Interviewer: Let's begin with a tryptophan. It sits in a loop of the target, an integron gene cassette protein from bacteria, and it is the most distinctive feature of the site. What surrounds it?

Designer: Mixed ground. Nearby are a methionine, a tyrosine and a leucine, which suit greasy contacts, along with a histidine for hydrogen bonds and several glutamates that bring negative charge. A binder needs to address both kinds of surface.

Interviewer: Here are the two chains, each numbered straight along from its first residue. Target sequence: MTDTPLNPDAVHDRESFIRFVEALIRDREQAENLERDHPEMYRWGGANEWQNGSISSFLDCALAGAEAQDDWGVAQGPSWRDLAVFLFLGKIYE

Interviewer: The binder is a nanobody, and this is our first template. Starting design: QVKLQESGGGLVQPGGSLRLSCASSVPVSTIAVTGWYRQAPGKQRELVAGIFRGGRTGYADSVKGRFTISRDDAKNTVFLQMNSLTTEDTAVYYCNALYVENGKSEPYWGQGTQVTVSS

Co-folded model of the target and the binder:
């Protein structure tokens, strides 16, 4: 199965959100396996550009990253895109 | 097959500087992690610096503040700037690239370059 690139800006409905989260799960599992297999090479950073490896740091950085975005959460009501952006920032925001 | 070629080693006095280069046969921007290892005679090989595809860097405590790893995508090369060298930095320095595709990883090693710090 060919993995879909992680692009939260392409998420626009329930189905694309589910596919995005499934891809994010696989990306996290792959990163954990790589870190387990190469602990020395990843001692200073996560695999697959994961910046946050604990639940608390993931949530903290998702929130911090989302609040730093001028265009996050400005629409009336939440959007599927905003949910995907929030989760993606939990991965990559420092 | 990824090929890595180190250069820039040599003999230097304590307190001196050297810059090591690791040229890659594939774009360095596609390598998950590039690291510099060193191995002194009779010792285990140790990782001293690393740079991730996204640009994050890390250093062993013994070299932090003295060594700087960097990457030049246009030259397809990773560098290790080594300042304030001491005799304890004498070793063969190896470039290592961890190439990752579809969750599978494959490490590649250069042949090494000798760094000798001696009065």
């Amino acid at each position: 199965m060919t993995d879909t690139p992680l692009n939260p800006d392409a998420v626009h409905d329930r189905e694309s959100f589910i596919r995005f989260v499934e891809a994010l799960i696989r990306d996290r599992e792959q990163a954990e396996n790589l870190e387990r297999d190469h602990p020395e090479m990843y001692r200073w950073g996560g695999a697959n550009e994961w910046q946050n490896g604990s639940i608390s740091s993931f949530l903290d950085c998702a929130l911090a990253g989302a609040e730093a975005q001028d265009d996050w959460g400005v629409a009336q009501g939440p959007s599927w895109r905003d949910l995907a952006v929030f989760l993606f920032l939990g991965k990559i925001y420092e | 097959q990824v090929k890595l070629q180190e250069s820039g080693g040599g003999l230097v006095q304590p307190g001196g500087s050297l810059r090591l280069s690791c040229a890659s046969s594939v774009p360095v921007s596609t390598i998950a992690v590039t690291g510099w290892y060193r191995q002194a005679p009779g010792k285990q090989r140790e990782l001293v610096a690393g740079i991730f595809r996204g640009g994050r860097t890390g250093y062993a405590d013994s070299v932090k503040g003295r060594f700087t790893i960097s990457r030049d995508d246009a030259k397809n090369t990773v560098f290790l700037q080594m300042n304030s060298l001491t005799t304890e930095d004498t070793a063969v320095y190896y470039c290592n690239a961890l190439y990752v595709e579809n969750g599978k990883s494959e490490p590649y090693w250069g042949q090494g370059t000798q760094v000798t710090v001696s009065s």

Designer: In that template's model, F52 of the binder packs on the target's Y42, W44 and G45. V33 and L98 cover other parts of the same patch, and R56 pairs with the target's E94. All of this is computed: the structures are models, and each verdict on binding comes from a prediction model's view of the interface, not from a lab.

Interviewer: First, Y59→F in CDR2. My supervisor wants this checked: is this candidate a better binder than the template?

Designer: No, the two are predicted to be on par, so the template stays. Y59 only grazes the target's W44, and F59 does the same. The edit removes just a hydroxyl, which had no modelled partner on the target, so little was probably at stake.

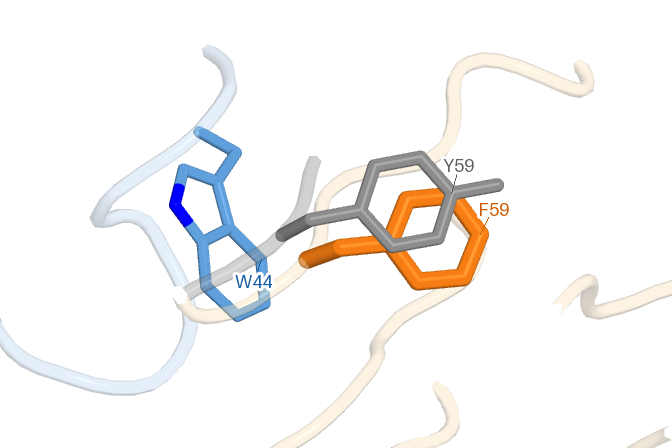
Close-up of Y59→F, with the old side chain in gray, the new one in orange and the target's W44 in blue. Here and below, any dashes link polar atoms that lie close in one sampled model; a bond that most other predictions lack is treated as absent in the text.

Interviewer: Next, S105→I in CDR3. Is binding to the target preserved?

Designer: No, it is predicted to be greatly reduced, and the template is kept. S105 hydrogen-bonds to the target's H38 and packs against it. With I105, the model finds no placement it trusts. A likely reason is polarity: isoleucine's side chain cannot make a hydrogen bond, so H38 loses its partner.

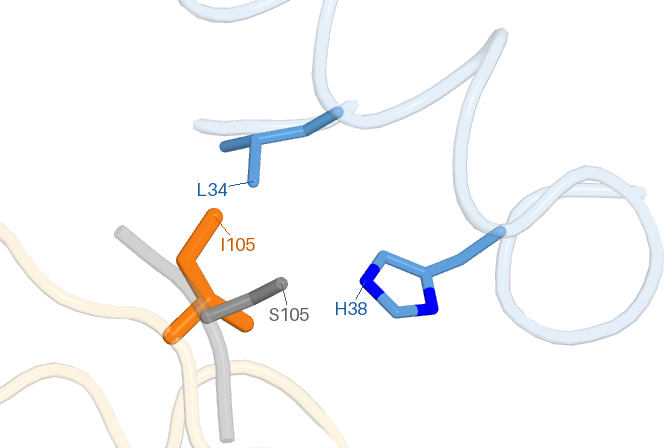
Close-up of S105→I, with the variant laid onto the earlier design's pose and the target's L34 and H38 shown.

Interviewer: Give me a verdict on L98→A, also in CDR3: tighter, looser or the same?

Designer: Looser, by prediction, so L98 stays. In the template, this leucine packs on the target's H38 and Y42. The alanine version has no reliable modelled pose. Alanine offers much less greasy surface, which probably leaves that patch poorly covered.

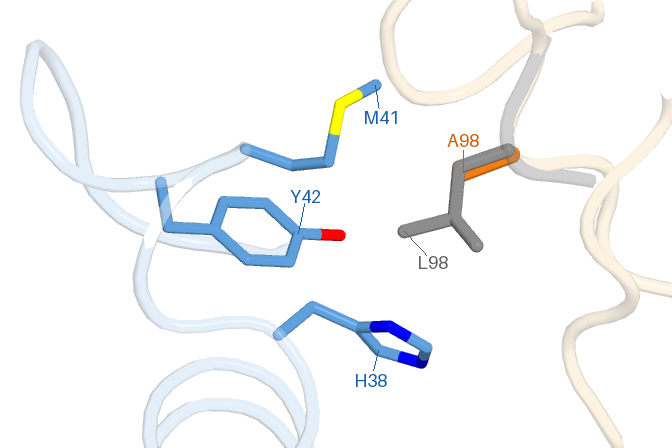
Close-up of L98→A, with the variant laid onto the earlier design's pose and the target's H38, M41 and Y42 shown.

Interviewer: Now V33→Y in CDR1. Does it outperform the template?

Designer: No, it is predicted to underperform, and the template is unchanged. V33 is a compact, greasy residue packed on the target's M41 and Y42. Y33 comes back without a dependable pose, so there are no new contacts to read. Tyrosine is much bulkier, and my inference is that the space suits something smaller.

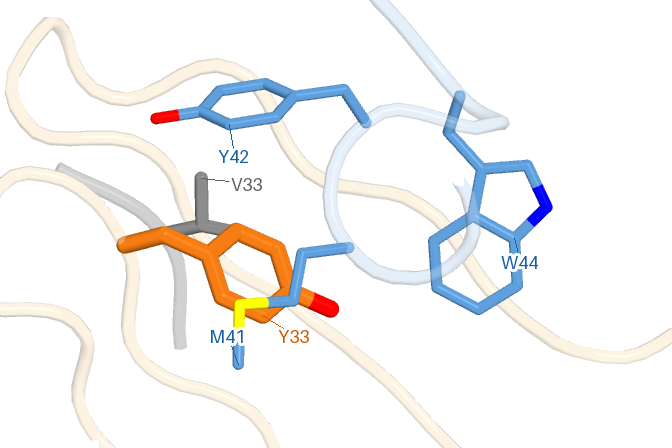
Close-up of V33→Y, with the target's M41, Y42 and W44 shown.

Interviewer: Consider G58→A in CDR2. If that were the only difference from the template, would binding remain the same?

Designer: No, it would decrease sharply, according to the prediction, so the glycine stays. G58 merely brushes the target's W44, and A58 gives no pose worth trusting. The edit adds a single methyl group. Perhaps even that is too much here, though the contacts alone don't prove it.

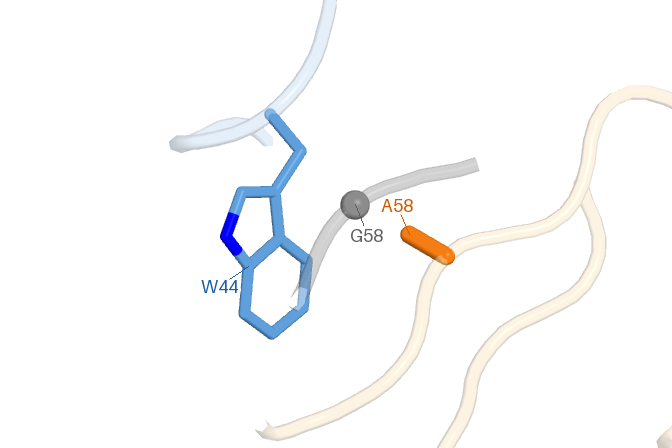
Close-up of G58→A, with the target's W44 shown.

Interviewer: G54→I, again in CDR2. My supervisor would like to know whether this candidate is the better binder.

Designer: No, they are predicted to be on par, and the template carries on. G54 makes a hydrogen bond to the target's E49 through its own backbone. I54 loses that bond but packs its side chain on E49, while L98 gains contact with the target's M41. The gains may roughly offset the loss.

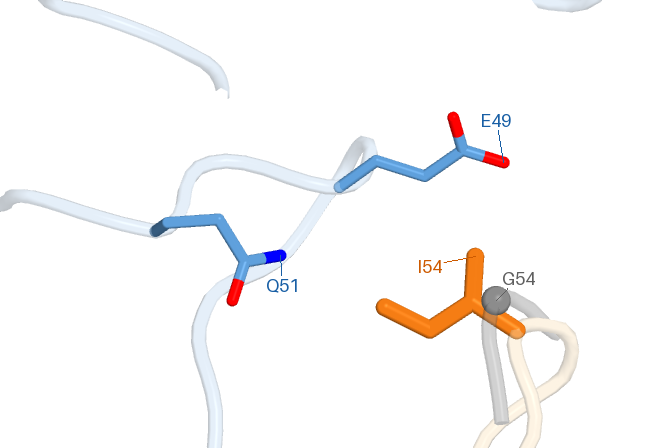
Close-up of G54→I, with the target's E49 and Q51 shown.

Interviewer: Next door is R53→H. Is binding preserved in this one?

Designer: Yes, the prediction has it essentially preserved, with no change of template. R53 sits at the edge of contact with the target's E49, and H53 does too. Arginine's positive charge could in principle attract that glutamate, but the contact is so slight that swapping the side chain probably costs little.

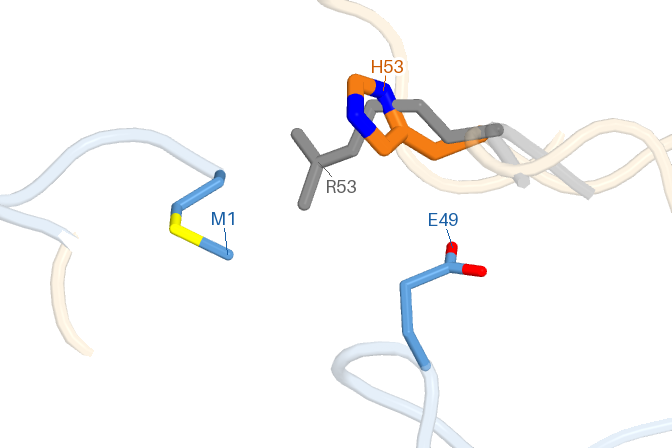
Close-up of R53→H, with the target's M1 and E49 shown.

Interviewer: Back to position 58, with G58→I. Tighter, looser or the same?

Designer: Much looser, by prediction, so this edit is not carried forward either. The glycine's light touch on the target's W44 gives way to a model with no trustworthy pose. Isoleucine is greasy, which might seem to suit a tryptophan, but its bulk is probably the problem.

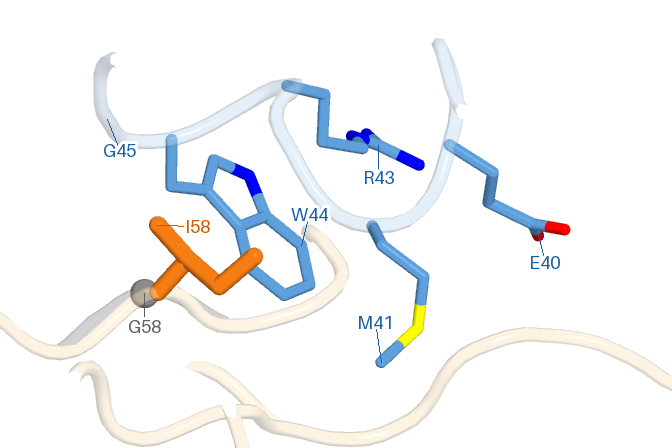
Close-up of G58→I, with the variant laid onto the earlier design's pose and the target's E40, M41, R43, W44 and G45 shown.

Interviewer: And R53→Y? Does it outperform the template?

Designer: No, the two are predicted to perform alike, and R53 remains. Y53 does pack on the target's E49, where the arginine only grazed it. That extra contact brings no predicted gain. Perhaps an aromatic ring against a charged side chain adds little here.

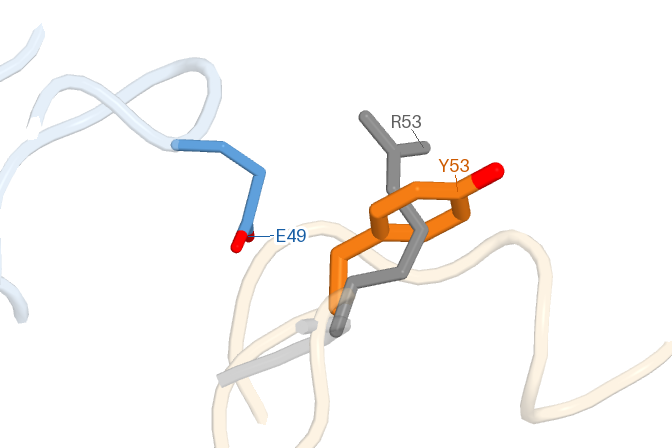
Close-up of R53→Y, with the target's E49 shown.

Interviewer: Let's turn to G50→V, at the start of CDR2. If it were the only difference, would binding remain the same?

Designer: No, it would increase, according to the prediction, and V50 joins the template. G50 barely reaches the target's W44, whereas V50 packs on it, and the binder's A60 now does as well. Glycine has no side chain to offer, so the likely benefit is new greasy surface against the tryptophan.

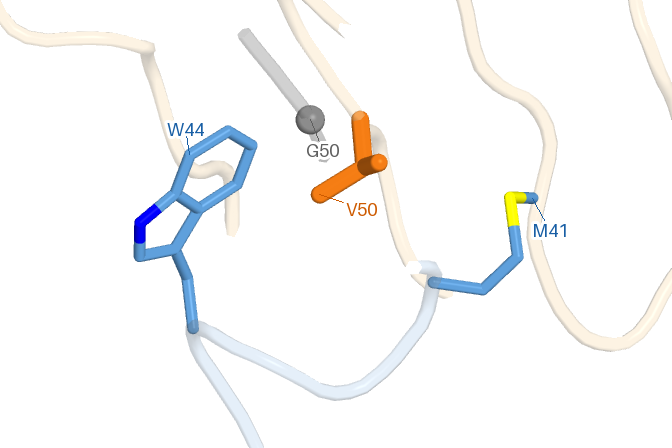
Close-up of G50→V, with the target's M41 and W44 shown.

Interviewer: With V50 in place, take T34→Y in CDR1. Is this the better binder? My supervisor is asking again.

Designer: No, they are predicted to be on par, so T34 stays. Both T34 and Y34 just skim the target's M41. Around them, V50 gains packing on M41, but V33 loses Y42 and A60 loses W44. The larger ring seems to shuffle contacts without a net gain.

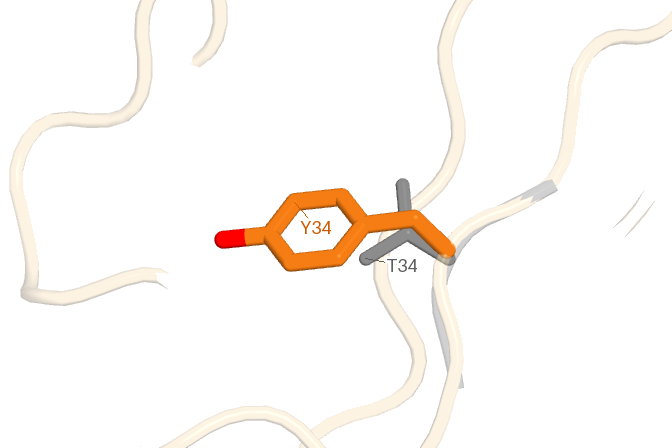
Close-up of T34→Y, with no target residue close enough to be drawn.

Interviewer: G58→L, then. Is binding to the target preserved?

Designer: No, a severe reduction is predicted, and the template keeps its glycine. G58 has only a faint contact with the target's W44, and L58 yields no pose the model can stand behind. Leucine is another large side chain, so crowding is again the likely explanation.

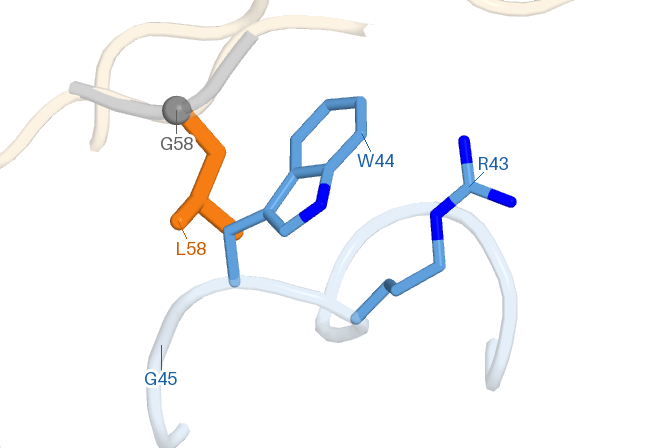
Close-up of G58→L, with the variant laid onto the earlier design's pose and the target's R43, W44 and G45 shown.

Interviewer: Same position, smaller and polar: G58→S. What's the verdict?

Designer: Looser, by prediction, so this one is left out too. There is a pose to read this time. S58 packs on the target's W44, and the binder's N96 gains contact with M41, but F52 loses its packing on W44. The serine may be taking up room that the more useful aromatic ring needs.

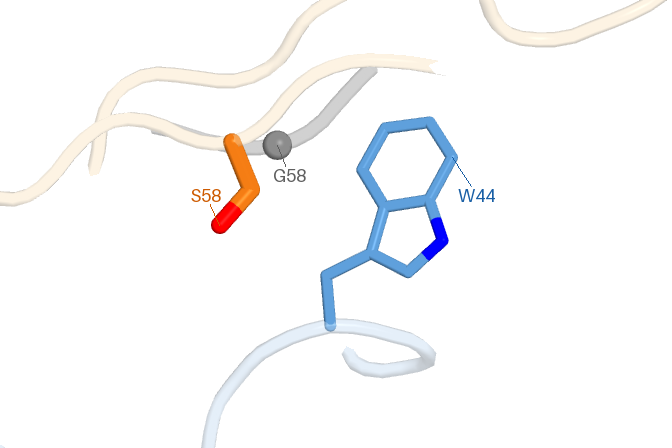
Close-up of G58→S, with the target's W44 shown.

Interviewer: That brings us to F52 itself, in CDR2. Does F52→Y outperform the template?

Designer: Yes, it is predicted to outperform, and Y52 is carried forward. F52 packs on the target's Y42, W44 and G45. Y52 keeps those contacts, adds M41, and its side chain hydrogen-bonds to the backbone of M41, W44 and G45. Y59 also gains a hydrogen bond to W44 through its own backbone, though A60 lets go of W44. The likely advantage is a hydroxyl that can bond where phenylalanine cannot.

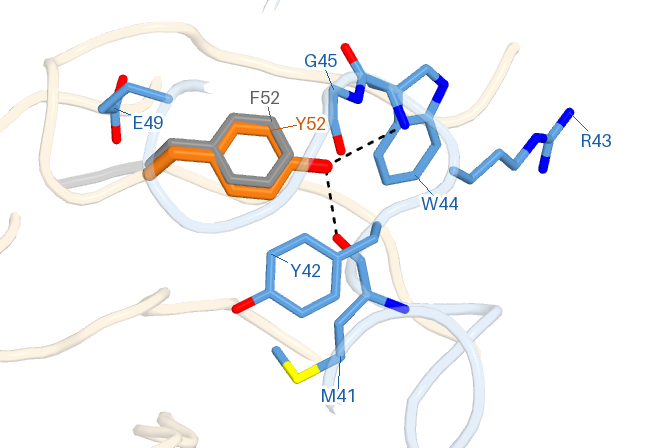
Close-up of F52→Y, with the target's M41, Y42, R43, W44, G45 and E49 shown.

Interviewer: A32→M in CDR1. If nothing else differed from the template, would binding stay the same?

Designer: Yes, it would remain about the same, according to the prediction, and A32 stays. A32 lightly touches the target's Y42. M32 reaches further, to Q30, L34, Y42 and N48, but only lightly at each. Meanwhile, V100 in CDR3 loses its packing on L34, which may cancel the benefit of a longer side chain.

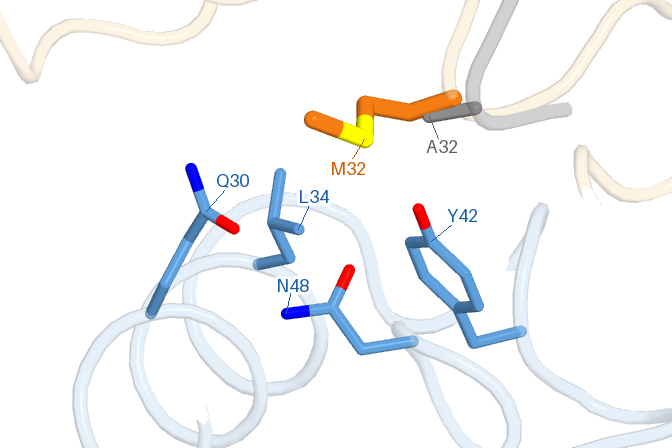
Close-up of A32→M, with the target's Q30, L34, Y42 and N48 shown.

Interviewer: P107→H in CDR3. Is this candidate a better binder than the template? My supervisor will want the reason as well.

Designer: Yes, it's predicted to be the better binder, and H107 enters the template. P107 has no steady contact with the target. H107 hydrogen-bonds to the target's H38 and packs on M41, and L98 now packs on M41 too. Proline's side chain cannot hydrogen-bond, while histidine's can, which probably explains much of the gain.

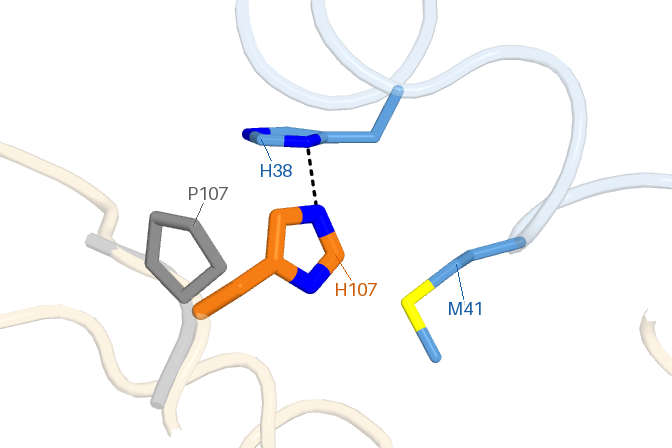
Close-up of P107→H, with the target's H38 and M41 shown.

Interviewer: G54→L in CDR2. Is binding preserved?

Designer: No, it is predicted to be reduced, and G54 stays. The glycine's backbone hydrogen bond to the target's E49 is replaced by leucine packing on the same residue. That is the same swap we saw with isoleucine, which came out level in an earlier template. The contacts don't explain the difference.

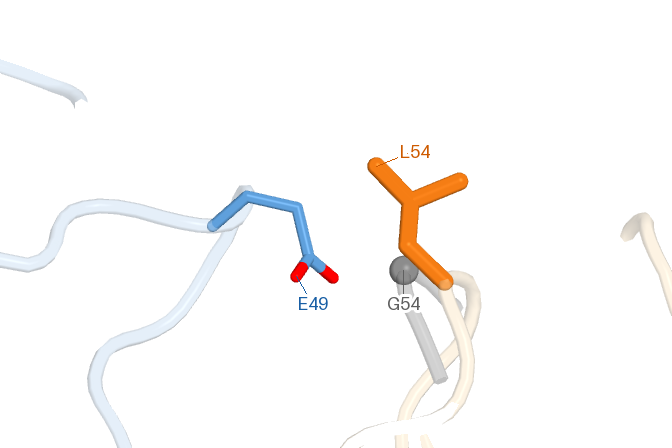
Close-up of G54→L, with the target's E49 shown.

Interviewer: And R56→N, also in CDR2: tighter, looser or the same?

Designer: About the same, by prediction, so R56 remains. That may seem surprising, because R56 hydrogen-bonds to the target's Q51 and forms a salt bridge with E94, while N56 just brushes Q51. L47 also loses M41, and G54 loses its backbone bond to E49. However, R53 picks up a salt bridge with E49, which may compensate by placing positive charge elsewhere.

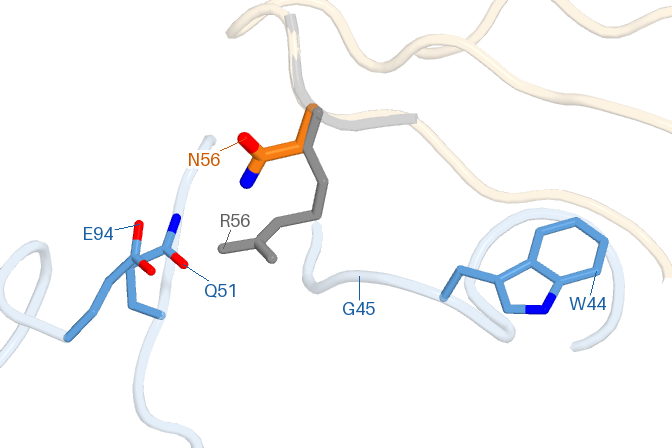
Close-up of R56→N, with the target's W44, G45, Q51 and E94 shown.

Interviewer: Which design stands as the best, then?

Designer: The one carrying G50→V/F52→Y/P107→H. It is predicted to bind far better than the starting design, though the model is only moderately confident in its interface. Final design: QVKLQESGGGLVQPGGSLRLSCASSVPVSTIAVTGWYRQAPGKQRELVAVIYRGGRTGYADSVKGRFTISRDDAKNTVFLQMNSLTTEDTAVYYCNALYVENGKSEHYWGQGTQVTVSS

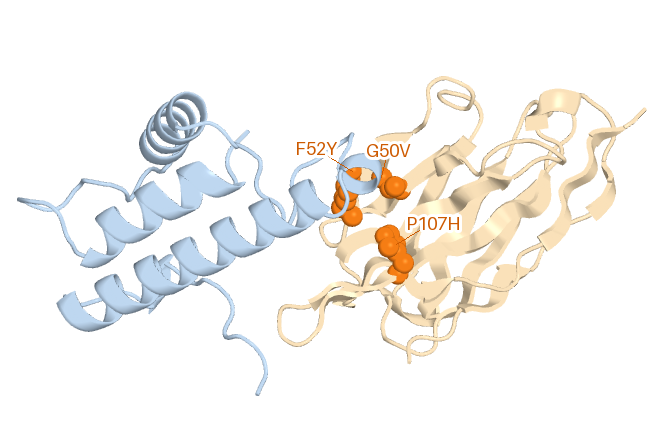
The whole final complex, with the target in pale blue, the binder in pale orange and the side chains that differ from the start as orange spheres.

Interviewer: So what does this target want from a binder?

Designer: The predictions favor greasy and aromatic cover for M41, Y42 and W44, with hydrogen bonds at its edges. At position 52, tyrosine is favored over phenylalanine, since it packs and bonds to the target's backbone. At 50, valine gives W44 a surface that glycine lacks. At 98, keep a large greasy side chain such as leucine, and at 33 keep compact valine rather than tyrosine.

Interviewer: And for the polar side?

Designer: H38 favors partners that can hydrogen-bond: serine at 105 and histidine at 107. Near E49 and E94, positive charge makes sensible pairs, but no single arginine looks essential, as the edits at 53 and 56 came out level.

Interviewer: What should a designer avoid?

Designer: Above all, side chains at 58. Alanine, serine, leucine and isoleucine were all predicted to be worse than glycine there. Glycine is also the safer choice at 54, where isoleucine was level but leucine was worse. Positions 32, 34 and 59 tolerated the one edit tried at each, without gaining from it. And don't simply count contacts: several candidates added some and were predicted to bind no better.